The target was the ES1 protein from Hymenoptera.

Target sequence: MLRSMSHILRTLTPKCNPQFDLYSTTSNKTMKETCDPIPVIVVLCGCGGLDGTEISESISLAINLSHHNFYPKFFAPDMEICGVVDHLTKEPDTCGEPRNALVEAARLARSSIKSLSDCQSQCGAALIIPGGFGAARTMSDFASKGAECALIPDLRRVIEEFNCEKKPIGTMCIASALVPRVLQGVKVTLGKDGCKDDWPYAEAIRRVKDMGAKVEEQDVKGVTYCEQYNVYSTPAWMYGKATYDEIHQGIGNMIAEMKKKIVR

Starting nanobody, numbered sequentially along its chain: QVQLVESGGGMVQPGGSLRLSCAASGFTFSPHSMSWVRRAPGKGPEWVSVIRKGHDTTSYADSVEGRFTISRDNAKNTLYLQMNSLKPEDTALYYCARYEIKGYEIYYYWGQGTQVTVSS

Folding the sequences together gives this model.
């Protein structure tokens, strides 16, 4: 007996379970007066912008989430960091011991963190991926493969789950370059294609366009919204002359926009 | 074009000495940290030693500390490895290496290597 392709695909592809959107369907939505914060999944990778998660972006993100009565639920991949960098000298650390992306990210998360392999979209109302070069070297091979890069399986899965449930996804800095490899044709920003002093990583824009993404230019405080996929992005440290305050405000602008989609 | 050419390898008996050289061209030599890396038969790459830019600070793998000395001559664009008290486990193909950081990318450059064989 021939079975339809839809039955085969349902049994072979692990997928969207729309019945379990706990945070969008909680009957106690009037419980805003109880001040219970809403969890937002934040994916970290190591600790440091040159080989992991950018520290100031992740801290500004956590502060902005708290301001809006959200809280971060941290996850990171349990794997070796690819290309450890001595952040004092900016040189590769060729003589040091290996570092683990989850172990190092625990420093950012104040020890409140789990393996990305345990992350399920039902655990949070939104997904946010801060920047840092760990996204380009450890959570993906974007640094070496450009438009042909692949993401680690757990990150690809989590992005797919949030997209399937139509929950908002936020990215910043170089992490926005990963989304088009999962969400074909997504609109993102990586800042501007301007002079190298202002936009030292603008070459990533061409690589991301080669993935088929729609790339919108934004200043450091700008936010790009992709209505098709419910994806937000902001440049953050793609702007080489940013101040910490500008980074904080840009991330805050993204969280304020994402908040509009998290409620009911 | 970056080029690194290693030389000075050969066969030596245990306890002997060799001095490896690495001629560098195609880039400005003096501002770069330089390394020696070796690959023994059937094994992956092993870092041997590094000499850092600026202050010429040196570091060594535990297996070679006290026996090997890394040095450089910036006027001649040449990196050296003096190897003393050689052991059979030092048998490997020895590479001169440097790195280059471009934004979010790290590039590593190696020469063709020079063979060191320590045996009776």
């Amino acid at each position: 007996m021939l079975r339809s392709m839809s039955h085969i695909l349902r049994t072979l592809t692990p997928k969207c379970n729309p019945q379990f959107d706990l945070y969008s369907t909680t009957s106690n939505k009037t419980m805003k007066e109880t001040c219970d914060p809403i969890p937002v999944i934040v994916v970290l990778c190591g600790c440091g912008g040159l080989d992991g998660t950018e520290i100031s972006e992740s801290i500004s993100l956590a502060i902005n989430l708290s301001h809006h009565n959200f809280y971060p639920k941290f996850f990171a991949p349990d794997m070796e960091i690819c290309g450890v960098v001595d952040h004092l000298t900016k040189e590769p650390d060729t003589c040091g011991e290996p570092r683990n992306a989850l172990v190092e990210a625990a420093r950012l998360a104040r020890s409140s963190i789990k393996s990305l392999s345990d992350c399920q979209s039902q655990c949070g109302a939104a997904l946010i991926i801060p920047g840092g070069f760990g996204a380009a070297r450890t959570m993906s091979d974007f640094a070496s493969k450009g438009a042909e890069c692949a993401l680690i399986p757990d990150l690809r899965r989590v992005i797919e789950e949030f997209n399937c449930e139509k929950k908002p996804i936020g990215t910043m800095c170089i992490a926005s370059a990963l989304v088009p490899r999962v969400l074909q044709g997504v609109k993102v920003t990586l800042g501007k294609d301007g002079c190298k002093d202002d936009w030292p990583y603008a070459e990533a824009i061409r690589r991301v366009k080669d993935m088929g993404a729609k790339v919108e230019e934004q200043d450091v405080k700008g936010v790009t919204y992709c209505e098709q996929y419910n994806v937000y992005s902001t440049p953050a440290w793609m702007y080489g002359k940013a101040t910490y305050d500008e980074i904080h405000q840009g991330i805050g602008n993204m969280i304020a926009e994402m908040k509009k989609k998290i409620v009911r | 074009q970056v080029q690194l050419v290693e030389s000075g390898g050969g066969m030596v008996q245990p306890g002997g000495s060799l001095r490896l050289s690495c001629a560098a061209s195609g880039f400005t030599f003096s501002p770069h940290s330089m390394s020696w890396v070796r690959r023994a038969p059937g094994k992956g790459p092993e870092w041997v030693s590094v000499i850092r830019k600026g202050h010429d600070t040196t570091s060594y793998a535990d297996s070679v500390e006290g026996r090997f000395t890394i040095s450089r001559d910036n006027a001649k664009n040449t990196l050296y490895l003096q190897m003393n008290s050689l052991k059979p486990e030092d048998t490997a193909l020895y590479y001169c290496a440097r790195y280059e950081i471009k934004g979010y990318e790290i590039y590593y450059y190696w020469g063709q290597g020079t063979q060191v064989t320590v045996s009776s």

All structures and binding effects here were computed, and none was measured in an experiment.

Candidate 1 changed the starting binder from Y to G at position 99 and Y to F at position 108, and was predicted to boost binding. In CDR3, Y99 had hydrogen-bonded to target E91 and rested against E91 and P92, whereas G99 only grazed P92. F108 settled against target P92 and T94, where Y108 had made no lasting contact. Removing one ring may have let the other reach this target loop. The candidate became the reference.

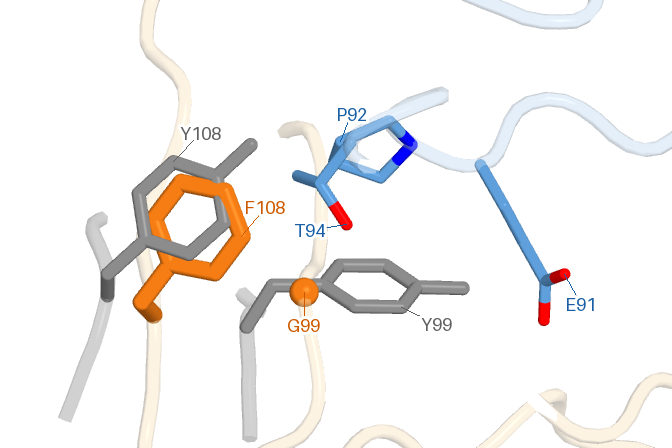
Y to G at position 99 and Y to F at position 108, with old side chains gray, new ones orange and target E91, P92 and T94 blue. Here and below, any dashes link polar atoms that lie close in one sampled model; the description keeps to bonds found in a majority of the models.

Candidate 2 carried I to L at position 101 and Y to F at position 104, both in CDR3. Predicted binding was essentially unchanged, and the reference stood. L101 still met target L50 and V85 but lost K90 and P92. F104 kept the tyrosine's contacts with a largely hydrophobic helical patch, including target F133, F142 and I174, which suggested that the hydroxyl mattered little.

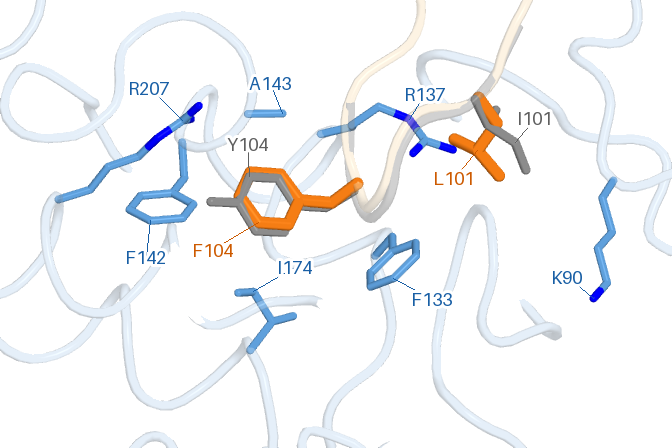
I to L at position 101 and Y to F at position 104, with target K90, F133, F142 and I174.

In candidate 3, G to E at position 99 and E to V at position 100 were predicted to diminish binding sharply. Both original CDR3 residues had only brushed target P92, and the variant could not be placed reliably. A glutamate at 99 may have been unwelcome near the acidic target loop, though the pair did not isolate it. Neither change was kept.

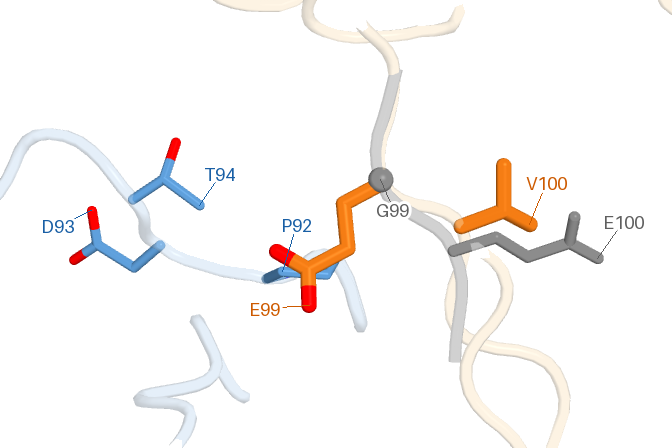
G to E at position 99 and E to V at position 100, laid onto the reference pose near target P92, D93 and T94.

Candidate 4 combined P to D at position 31 in CDR1 with G to H at position 54 in CDR2. A predicted boost in binding made it the reference. D31, like the proline, only skimmed target E91. H54 lay against target T89, where glycine had no side chain to offer, and binder K53 gained contact with target T89 and E91. Fuller coverage of this loop was a plausible reason.

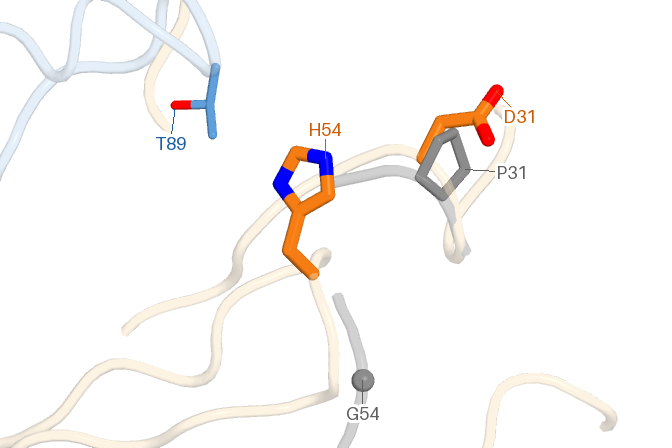
P to D at position 31 and G to H at position 54, with target T89 and the old binder laid onto the new pose.

Candidate 5, with V to M at position 50 and E to Y at position 100, was predicted to boost binding. In CDR2, V50 had touched target C95, and the longer methionine reached D93 as well. Y100 stayed at the margin of target P92, while some contacts faded, including that of binder H54 with target T89. Extra reach or less negative charge near an acidic loop could have outweighed those losses. Both changes entered the reference.

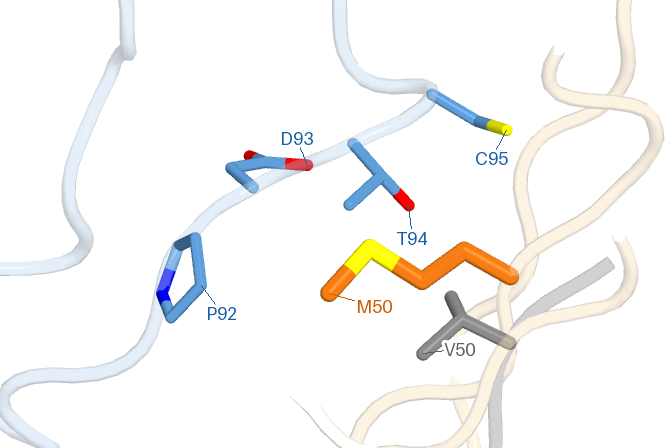
V to M at position 50, beside target P92, D93, T94 and C95.

Candidate 6 introduced E to W at position 105 and F to H at position 108. Predicted binding was greatly diminished, so the reference held. In CDR3, E105 had formed a salt bridge with target R207, and F108 had covered target P92 and T94. No dependable pose emerged, but losing the charge pair and making the ring more polar were both possible causes.

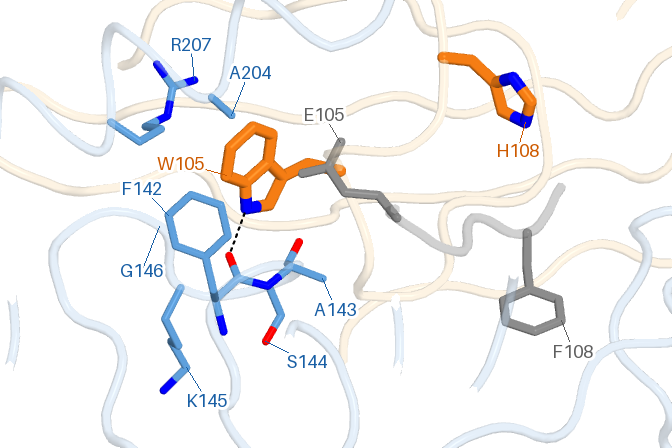
E to W at position 105 and F to H at position 108, with target F142, A143, A204 and R207.

For candidate 7, S to Y at position 33 and H to W at position 54 were predicted to diminish binding severely. In CDR1, Y33 kept a backbone hydrogen bond to target E91 and gained a bond to target D86, but lost the serine's side-chain bond to E91. W54 leaned on target T89. Elsewhere, binder S35 lost its hydrogen bond to target T94, and binder F108 left target P92. The larger rings may have displaced their neighbors, and both were dropped.

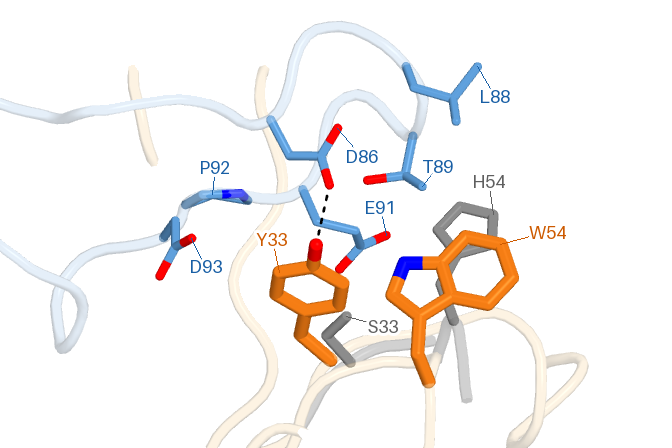
S to Y at position 33 and H to W at position 54, with target D86, T89, E91 and D93.

Candidate 8 paired S to H at position 33 with I to Q at position 106. This was predicted to diminish binding steeply and was set aside. S33 had hydrogen-bonded to target E91, and I106 in CDR3 had nestled against target G83, P92 and R137. The new pose was too uncertain to read, leaving crowding at 33 and added polarity at 106 as guesses.

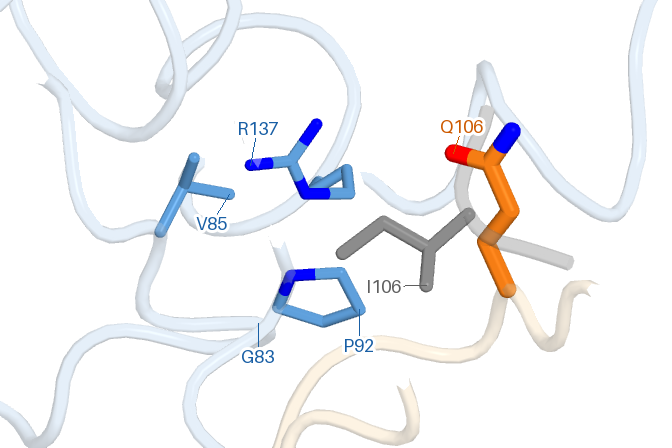
I to Q at position 106, laid onto the reference pose beside target G83, V85, P92 and R137.

Candidate 9 had Y to E at position 100 and F to Y at position 108, which together were predicted to diminish binding. E100 remained marginal to target P92, and Y108 covered target P92 and T94 as the phenylalanine had. The contacts did not explain the decline, although added charge or a partly buried hydroxyl might have carried a cost. The reference was retained.

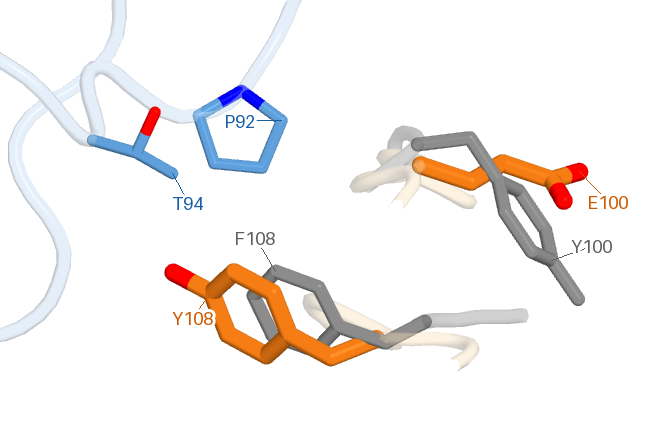
Y to E at position 100 and F to Y at position 108, near target P92 and T94.

With Y to A at position 104 and F to R at position 108, candidate 10 was predicted to diminish binding heavily. Y104 had filled the target's helical patch, and F108 had lain over its loop. The variant found no trustworthy placement, perhaps because neither a methyl group nor a charged chain could replace a broad ring. It was not carried forward.

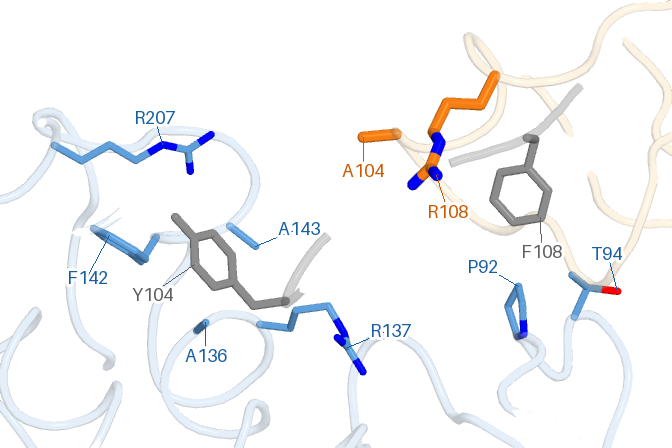
Y to A at position 104 and F to R at position 108, laid onto the reference pose with target P92, T94, F142 and R207.

Candidate 11 altered CDR2 with R to N at position 52 and K to Y at position 53. Modeled binding was much diminished, and the reference stayed. R52 had formed a salt bridge with target D93, whereas N52 had no stable partner. Y53 touched target T89 as the lysine had, but binder S35 lost its bond to target T94. The missing polar links seemed a likely cause.

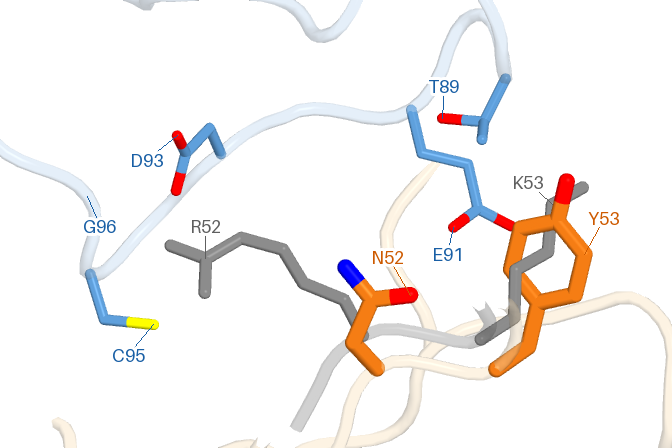
R to N at position 52 and K to Y at position 53, with target T89, E91 and D93.

In candidate 12, R to S at position 52 came with Y to N at position 104, and the pair was predicted to diminish binding drastically. The changes removed the charge facing target D93 and the ring in the helical patch. Either could have been responsible, and there was no reliable pose to inspect. Both were discarded.

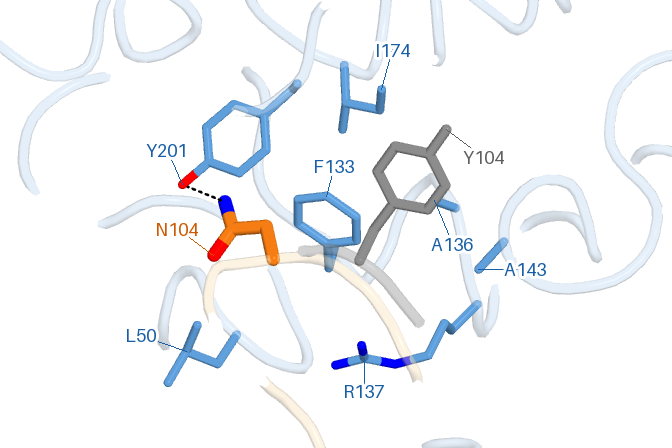
Y to N at position 104, with target F133, A136, R137, A143 and I174.

Candidate 13 made S to Y at position 35 and R to K at position 52. These were predicted to diminish binding by a wide margin, leaving the reference in place. In CDR1, Y35 traded the serine's hydrogen bond with target T94 for one to the target P92 backbone and contact with C95. K52 only grazed target D86 and D93. Positive charge alone apparently did not secure the salt bridge, at least alongside a bulky residue 35.

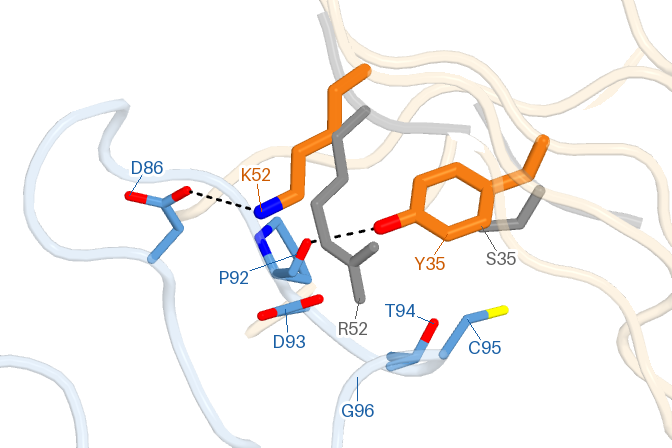
S to Y at position 35 and R to K at position 52, with target D86, P92, D93, T94 and C95.

Candidate 14, bearing H to Q at position 32 in CDR1 and Y to P at position 100, was predicted to diminish binding strongly and was not adopted. The original residues had only skirted target E91 and P92, respectively, and the variant's placement was unresolved. Direct contacts explained little, but proline may have distorted CDR3.

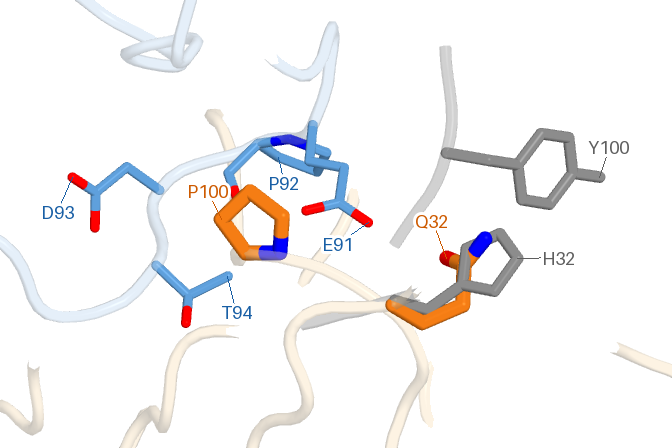
H to Q at position 32 and Y to P at position 100, laid onto the reference pose near target E91, P92, D93 and T94.

Candidate 15 carried R to D at position 52 and S to D at position 59. Expected binding was sharply diminished. D52 touched target C95 but lacked the salt bridge to D93, and D59, also in CDR2, lost the serine's contact with target C95. Binder S33 lost its side-chain bond to target E91, and framework W47 left target T94. Repulsion from the acidic loop was a reasonable inference, and neither change was kept.

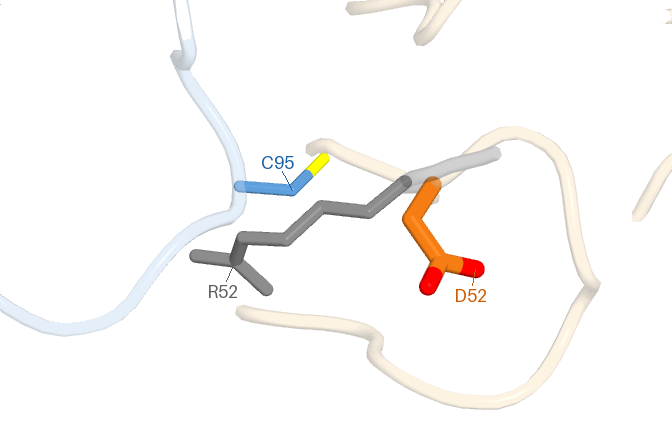
R to D at position 52 near target C95, with the old binder laid onto the new pose.

Candidate 5 was the best overall, carrying D31, M50, H54, G99, Y100 and F108. Together these were predicted to boost binding greatly over the start, with a confidently modeled interface.

Final sequence: QVQLVESGGGMVQPGGSLRLSCAASGFTFSDHSMSWVRRAPGKGPEWVSMIRKHHDTTSYADSVEGRFTISRDNAKNTLYLQMNSLKPEDTALYYCARGYIKGYEIYFYWGQGTQVTVSS

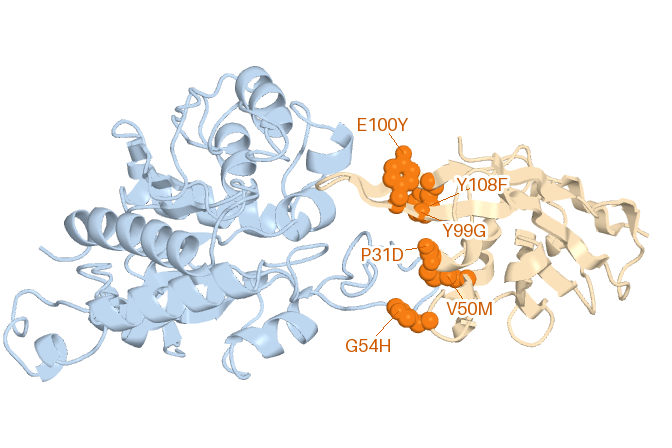
The final complex, with the target pale blue, the binder pale orange and side chains that differ from the start as orange spheres.

The predictions favored a binder that held two target surfaces. On the helical patch, they favored an aromatic ring at binder position 104, with Y and F appearing comparable, and an acidic residue at 105 facing target R207. Along the target loop from T89 to C95, they favored small hydrogen-bonding serines at binder positions 33 and 35, arginine at 52 facing target D93, and nonpolar side chains at 47, 50, 101, 106 and 108, alongside glycine at 99.

The predictions disfavored variants with bulk at 33 or 35, new acids near that loop, proline at 100, polar replacements at 106 or 108, or loss of R52, E105 or the ring at 104. Because every candidate changed two residues, these preferences for individual positions remained inferences.